The starting design is a 92-residue minibinder that rests its second and third helices against DNA polymerase III subunit chi from Alteromonadaceae.

Target sequence: MNAKFYIMSGSVSADSSELDEAACQIISRHYRNGEKVFVLANSQQHAERIDEILWRFDTAQFVPHSLSGENPQQASPVEIAWQPVNARRQTLINLASSAPNTATYYQQIIDFVPGDEAGKKQARDRYRLYRQMGIQLETLTYNDEFEDLS

Starting design: SLPEQVEEKEKIFKEGVKELREIIDSIEDKEKKKEFQETVDNLDDAFDDFMKELLNNYRKDNHSKEKSEYLLKKFFTKFMEKLKQLREVALQ

Predicted complex (target, then binder):
């Protein structure tokens, strides 16, 4: 079990559309790898933004997904919510400000270090909490050229 | 009835998928063709899964008729918009 922190460019803040778009690229990669993905957003409004991006993401591709409470979660390979759930999936993509208590339910956690100072502080707090849970940690740099640690 | 509404929308969506597959079949670039085929298959499967679970939730009284009809309308619109988007790109 491991957590991967993507380090974002200094211009990419925690609340930016650039971070949301980067997250959707990573969601798509994990879906294409055959993984069941849970996306934890910071709020309902944030989850709805991710949902809209995924419907319109790349005009030649489609990522099957559902927003929590709209249809059975087990039918979609990607579920988006704004509260932790008890259901197990292979991959958590954490876009929330805090680390969920259910982090140990996942085989892999994807997290982000945004460029703004408040966002960086929150990311350090999440990193520390994952470490306290016994989760193995690594960091890597995000870029649009699909930097891939596989 | 909700099952009748689902059947009507399934017919419309499946005809759109059939038309899109014909466009995709004409693509000469084998990698591009394979990518579009996979995408359409995923979209078609997602639509089937959605309709199956929609009816299941309705029949088990997990959702009211009103909620089921709302979800049907919302998601059918999203599926049809995505189908149109894929068709437009496949023709380029």
């Amino acid at each position: 079990m491991n957590a991967k922190f993507y380090i974002m460019s200094g211009s990419v803040s925690a609340d930016s559309s650039e971070l949301d778009e980067a997250a959707c690229q990573i969601i798509s990669r994990h879906y294409r790898n055959g993984e069941k993905v849970f996306v934890l957003a910071n709020s309902q409004q944030h989850a709805e933004r991710i949902d809209e991006i995924l419907w319109r993401f790349d005009t030649a591709q489609f990522v099957p997904h559902s927003l929590s409470g709209e249809n059975p979660q087990q039918a979609s390979p990607v579920e988006i919510a704004w509260q932790p759930v008890n259901a197990r999936r292979q991959t958590l993509i954490n876009l929330a400000s805090s680390a969920p208590n259910t982090a140990t339910y996942y085989q892999q956690i994807i997290d982000f270090v945004p460029g703004d100072e408040a966002g960086k502080k929150q990311a350090r707090d999440r990193y520390r909490l994952y470490r306290q849970m016994g989760i193995q940690l690594e960091t890597l740099t995000y870029n649009d050229e699909f930097e891939d640690l596989s | 009835s909700l099952p009748e509404q689902v059947e009507e929308k399934e017919k419309i969506f499946k005809e759109g998928v059939k038309e899109l597959r014909e466009i995709i079949d004409s693509i000469e670039d084998k990698e591009k063709k394979k990518e579009f085929q996979e995408t359409v298959d995923n979209l078609d499967d997602a639509f089937d899964d959605f309709m199956k679970e929609l009816l299941n939730n309705y029949r088990k009284d997990n959702h009211s008729k009103e909620k089921s009809e709302y979800l049907l309308k919302k998601f059918f619109t999203k599926f049809m918009e995505k189908l149109k988007q894929l068709r437009e790109v496949a023709l380029q």

Binder helix 2 runs along the target loop carrying A60, Q61 and F62, while helix 3 reaches from that loop across target W55 to E70. All structures and outcomes here are computed predictions, untested by experiment. Each trial alters the best design so far, called the parent.

## Trial 1: E35

Binder E35 hydrogen-bonds to target Q61. Does E35->Y damage the interface?

Yes, binding likely suffers. Tyrosine keeps the bond and lies against target A60 and Q61, but binder Q85 loses contact with target T59. These changes do not clearly explain the decline.

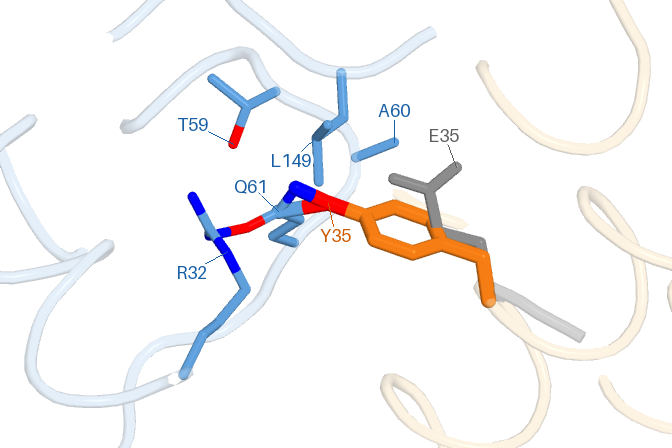
E35->Y near target T59, A60 and Q61, with the old side chain gray, the new one orange and target residues blue. The close-ups each come from a single predicted structure, whose polar contacts are dashed; the text goes by what most predictions agree on, which may be fewer bonds.

## Trial 2: T39 and V89

Binder T39 hydrogen-bonds to the backbone of target A60 and nestles against Q61 and F62. Binder V89 touches target T59 and A60. Does binding survive T39->D with V89->H intact?

No, it is predicted to weaken greatly, with no reliable placement of the binder. Burying aspartate's charge could be costly, but either swap may be responsible.

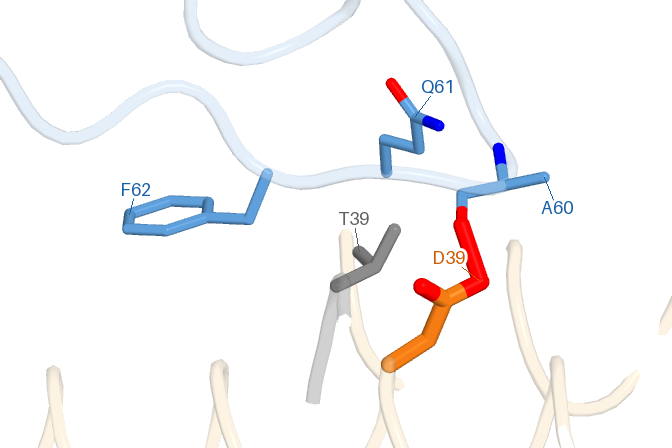
T39->D beside target A60, Q61 and F62.

## Trial 3: K78 and K82

On helix 3, K78 leans on target W55, while K82 bonds to the backbone of target Q61 and touches F62. With K78->V and K82->W, does the binder hold on any differently?

Yes, its modelled hold is far poorer and its position uncertain. Two flexible, charged side chains go at once, so their effects are entangled.

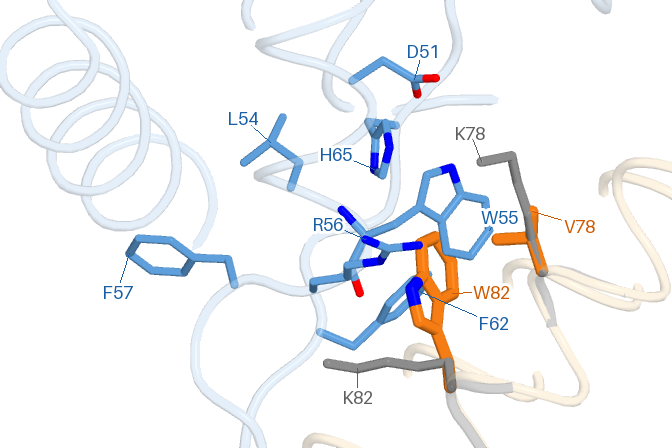
K78->V and K82->W, overlaid on the parent's pose, near target W55 and F62.

## Trial 4: K78

Could you tell me whether K78->F, replacing the binder lysine against target W55, improves affinity?

No, predicted affinity drops sharply, and no clear binding mode emerges. A rigid ring may not fit where lysine can bend aside.

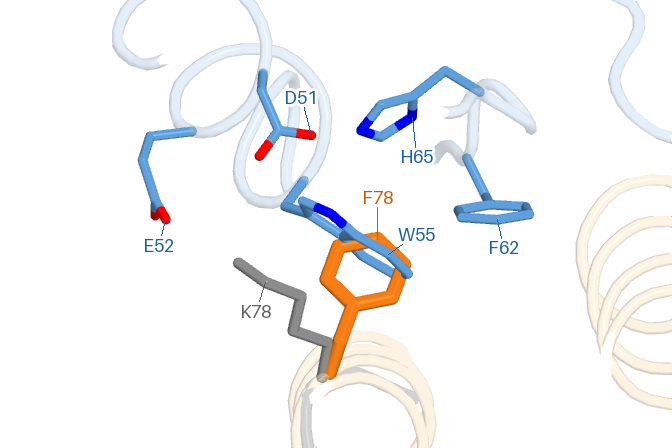
K78->F, overlaid on the parent's pose, near target D51, E52 and W55.

## Trial 5: K78

Is K78->V alone, at the same contact with target W55, a favourable change?

No, it is predicted to be strongly unfavourable, leaving the complex unresolved even with binder K82 retained. Valine branches close to the backbone and may crowd the tryptophan, or the site may prefer a polar group.

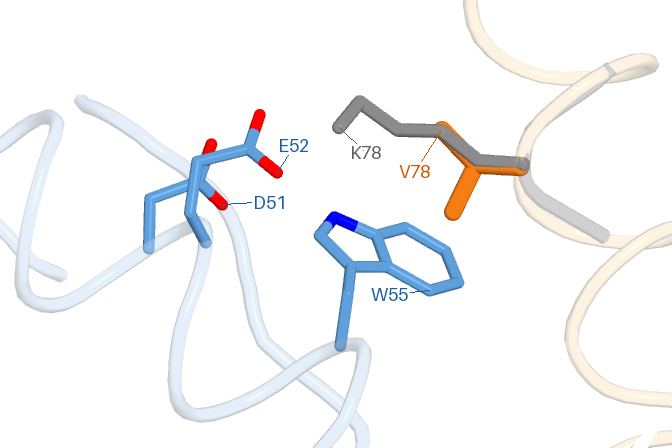
K78->V, overlaid on the parent's pose, near target D51, E52 and W55.

## Trial 6: T39

Binder T39 offers its hydroxyl to the backbone of target A60. Does T39->W damage the interface?

Yes, binding likely suffers badly, and the binder has no dependable position. Tryptophan is probably too large for this close approach to the loop.

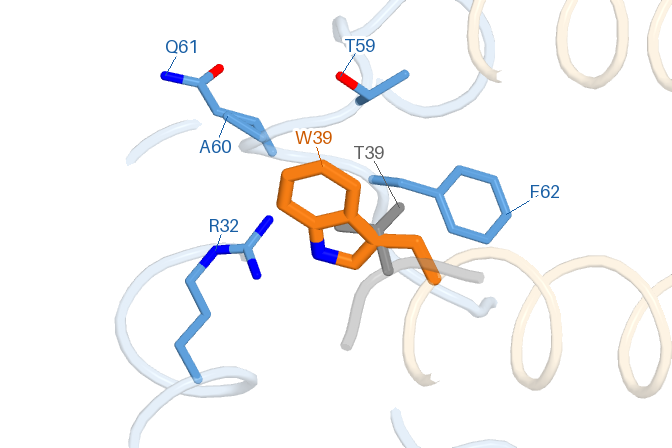
T39->W beside target A60, Q61 and F62.

## Trial 7: L43

L43, on helix 2, rests against target F62. Does binding survive L43->F intact?

Yes, predicted binding is about the same. Phenylalanine meets the same ring, suggesting that either hydrophobic side chain serves. The parent keeps leucine.

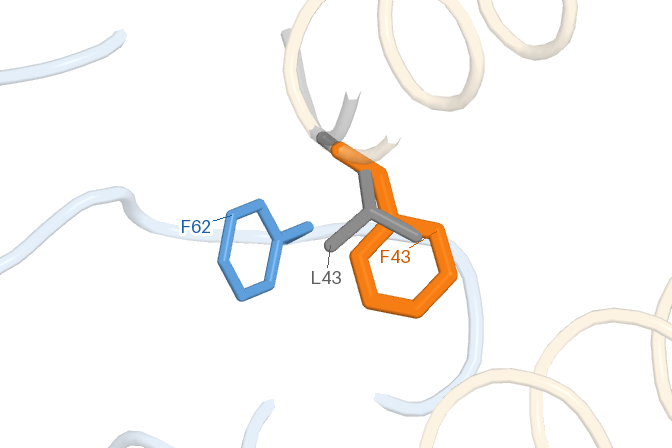
L43->F beside target F62.

## Trial 8: T39

If T39->L replaces the binder threonine against target A60, Q61 and F62, does the hold change?

Yes, the binder is expected to lose much of its hold, with no settled arrangement. Leucine is smaller than tryptophan yet also fares badly, so threonine's hydroxyl and compactness may both matter.

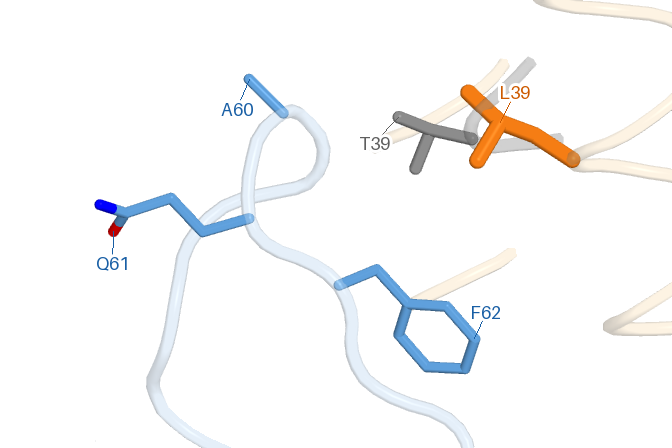
T39->L beside target A60, Q61 and F62.

## Trial 9: E53 and F75

E53 on helix 2 touches target P72, and F75 on helix 3 lies against target W55 and E70. Does E53->N with F75->R improve affinity?

Yes, predicted affinity improves greatly, and this becomes the parent. Binder N53 hydrogen-bonds to target N71, and R75 forms salt bridges with target D51 and E70. Binder K82 also gains a bond to the backbone of target D58. Arginine plausibly suits two acidic neighbours better than a nonpolar ring does, though the swaps are not tested apart.

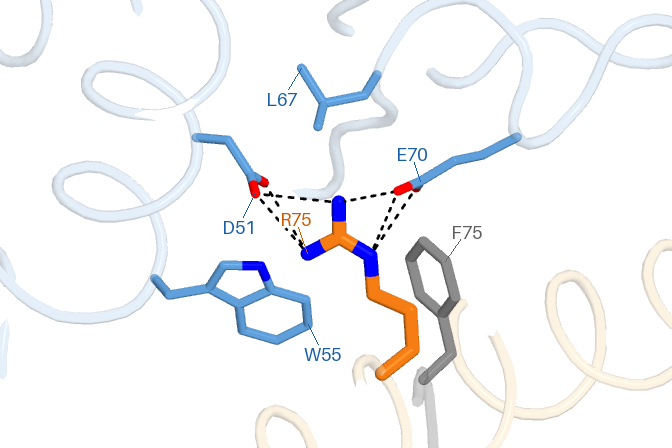
F75->R among target D51, W55, L67 and E70.

## Trial 10: K78

In this parent, K78 touches target W55 and forms a salt bridge with target E52. Is K78->S favourable?

Yes, the prediction is favourable, and serine is carried forward. It gives up the salt bridge but still meets W55, while binder K67 gains a bond to the backbone of target G69. A small polar residue may let the helix settle where valine and phenylalanine do not.

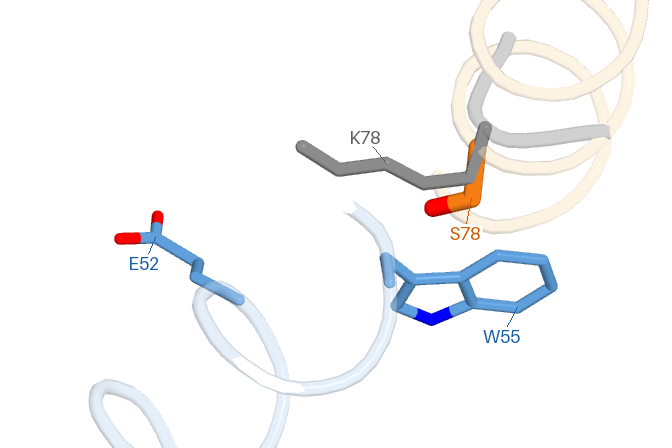
K78->S beside target E52 and W55.

## Trial 11: N53 and R75

Binder N53 now only grazes target N71 and Q74, while R75 bridges target D51 and E70. Does N53->D with R75->M damage the interface?

Yes, binding likely suffers severely, and the docking becomes uncertain. Methionine cannot form salt bridges, and aspartate adds negative charge facing an already acidic target. Either could contribute.

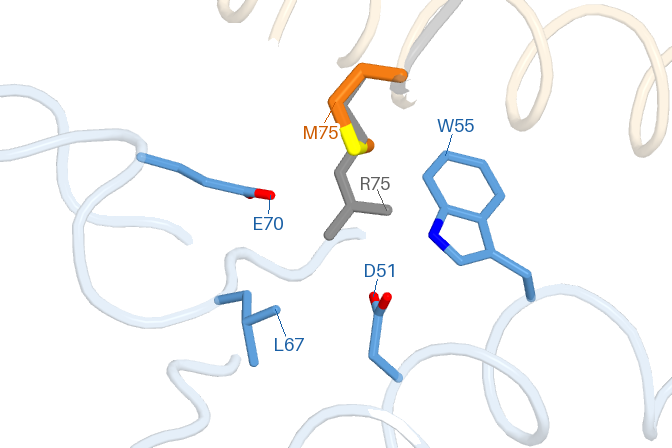
R75->M, overlaid on the parent's pose, near target D51, W55 and E70.

## Trial 12: K67 and L71

Early in helix 3, K67 bonds to the backbone of target G69, and L71 touches target E70. Does binding survive K67->N with L71->N?

Yes, it likely stays about level, and the parent is unchanged. Neither asparagine keeps a lasting contact, while binder N53 and V89 gain packing against target N71 and A60 respectively. The lost contacts may be minor or compensated.

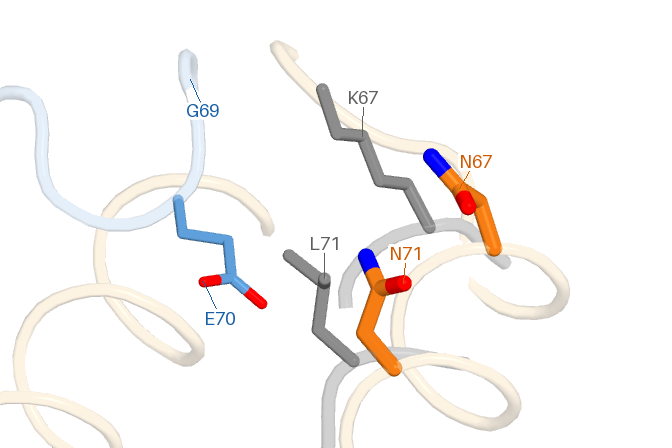
K67->N and L71->N beside target G69 and E70.

## Trial 13: K82 and L86

Binder K82 now hydrogen-bonds to the backbones of target W55, D58 and Q61, and lies along W55 and F62. Binder L86 touches target A60. With K82->L and L86->H, does the hold change?

Yes, the predicted hold is much weaker, with no trustworthy placement. Leucine lacks the amino group that makes those bonds, a plausible cause, although histidine may also fit poorly.

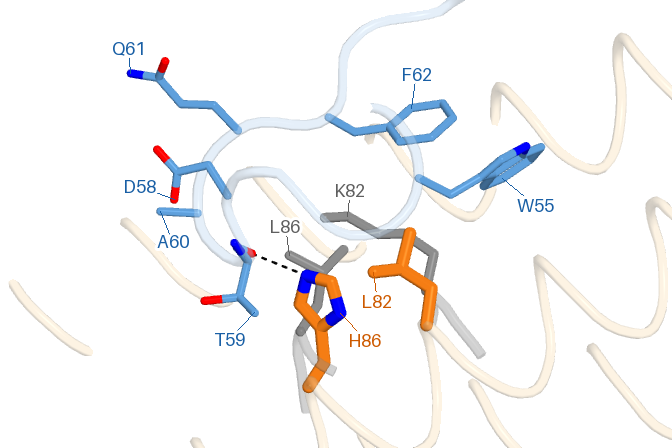
K82->L and L86->H near target W55, D58, A60, Q61 and F62.

## Trial 14: S78 and K82

Binder S78 and K82 both touch target W55, with the lysine also bonding to the target backbone. Does S78->T with K82->I improve affinity?

No, computed affinity falls steeply, and the complex is poorly defined. Isoleucine cannot replace lysine's bonds, and threonine adds valine-like branching at position 78, so both are suspect.

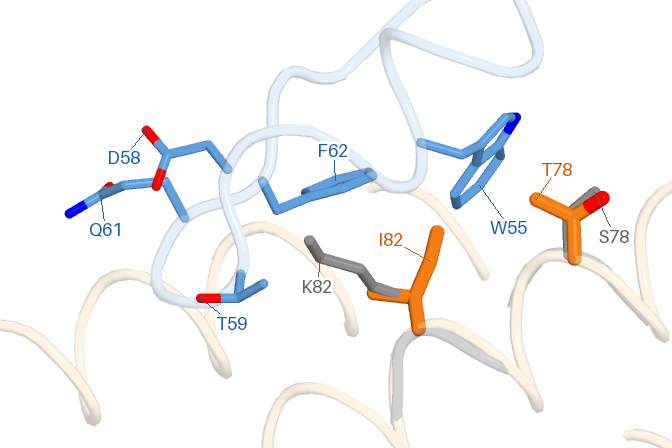
S78->T and K82->I, overlaid on the parent's pose, near target W55, D58 and Q61.

## Trial 15: N42 and N62

N42 on helix 2 only brushes target Y31 and F62, and N62 in a binder loop has no stable target partner. Is N42->T with N62->I favourable?

Yes, predicted binding improves, and both swaps enter the parent. Binder T42 fits against target F62 and P64, and I62 meets target Q73. Binder N53 gains packing against target N71, while K67 loses its bond to target G69. Added nonpolar contact probably helps, though neither swap can be credited alone.

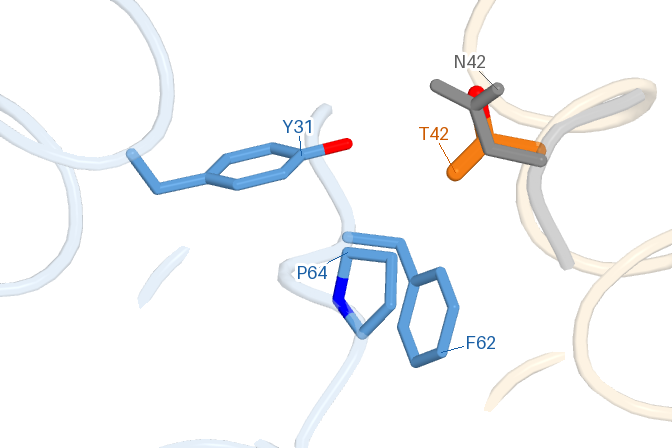
N42->T beside target Y31, F62 and P64.

## Trial 16: K67

Binder K67 now scarcely reaches target G69. Does K67->T damage the interface?

No, binding likely holds, and the parent stays as it is. Threonine makes no persistent target contact, and binder T39 gains packing against target A60. Position 67 appears peripheral.

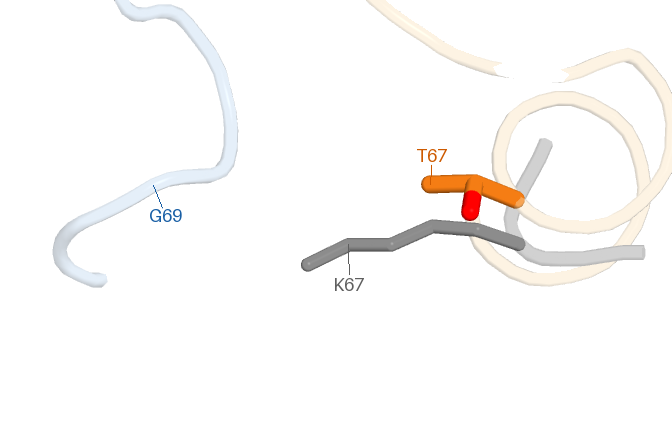
K67->T near target G69.

## Trial 17: R75 and V89

Binder R75 pairs with target D51 and E70, and V89 rests on target T59. Does binding survive R75->L with V89->Q intact?

No, it is expected to weaken greatly, and the binder cannot be placed with confidence. Losing both salt bridges is a likely cause, though glutamine may contribute.

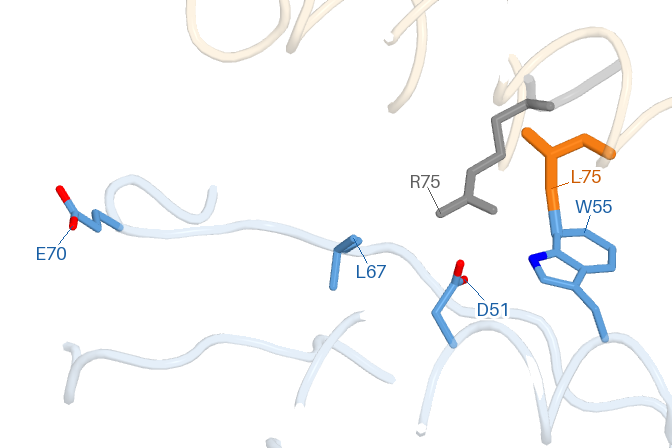
R75->L among target D51, W55, L67 and E70.

## Trial 18: T39 and T42

Binder T39 bonds to the backbone of target A60, and T42 sits against target F62 and P64. With T39->K and T42->F, does the binder hold on any differently?

Yes, it likely loses much of its hold, and no convincing arrangement appears. Two larger side chains may push helix 2 off the loop.

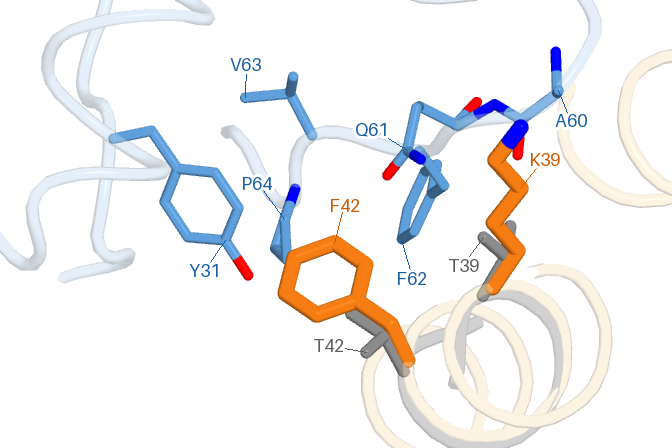
T39->K and T42->F, overlaid on the parent's pose, near target A60, F62 and P64.

## What this target wants

The best design comes from trial 15 and is predicted to bind far better than the start. It carries N42->T, E53->N, N62->I, F75->R and K78->S.

Final design: SLPEQVEEKEKIFKEGVKELREIIDSIEDKEKKKEFQETVDTLDDAFDDFMKNLLNNYRKDIHSKEKSEYLLKKRFTSFMEKLKQLREVALQ

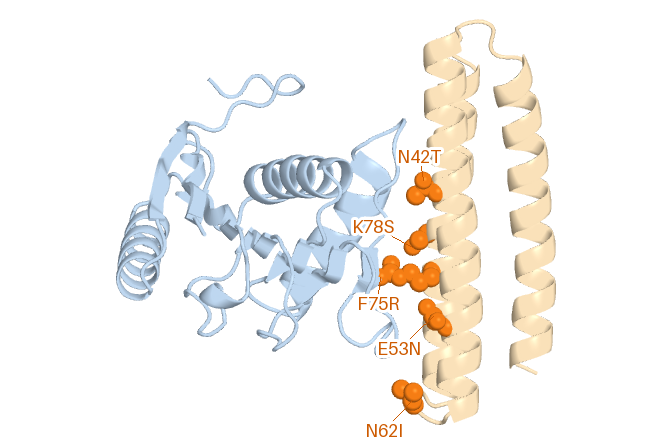
The whole final complex, with the target pale blue, the binder pale orange and side chains that differ from the start as orange spheres.

The predictions favour three polar anchors on the binder: compact T39 against the backbone of target A60, R75 between target D51 and E70, and K82 bonding to the backbones of target W55, D58 and Q61. The evidence for R75 and K82 comes only from paired swaps.

Around these anchors, they favour a small serine at binder position 78 beside target W55, and leucine or phenylalanine at 43 against target F62. Binder T42, N53 and I62 add contacts along the target's loops, while positions 67 and 71 appear tolerant. The predictions argue against tyrosine at 35, larger side chains at 39, valine or phenylalanine at 78, and giving up the positive charge at 75 or 82.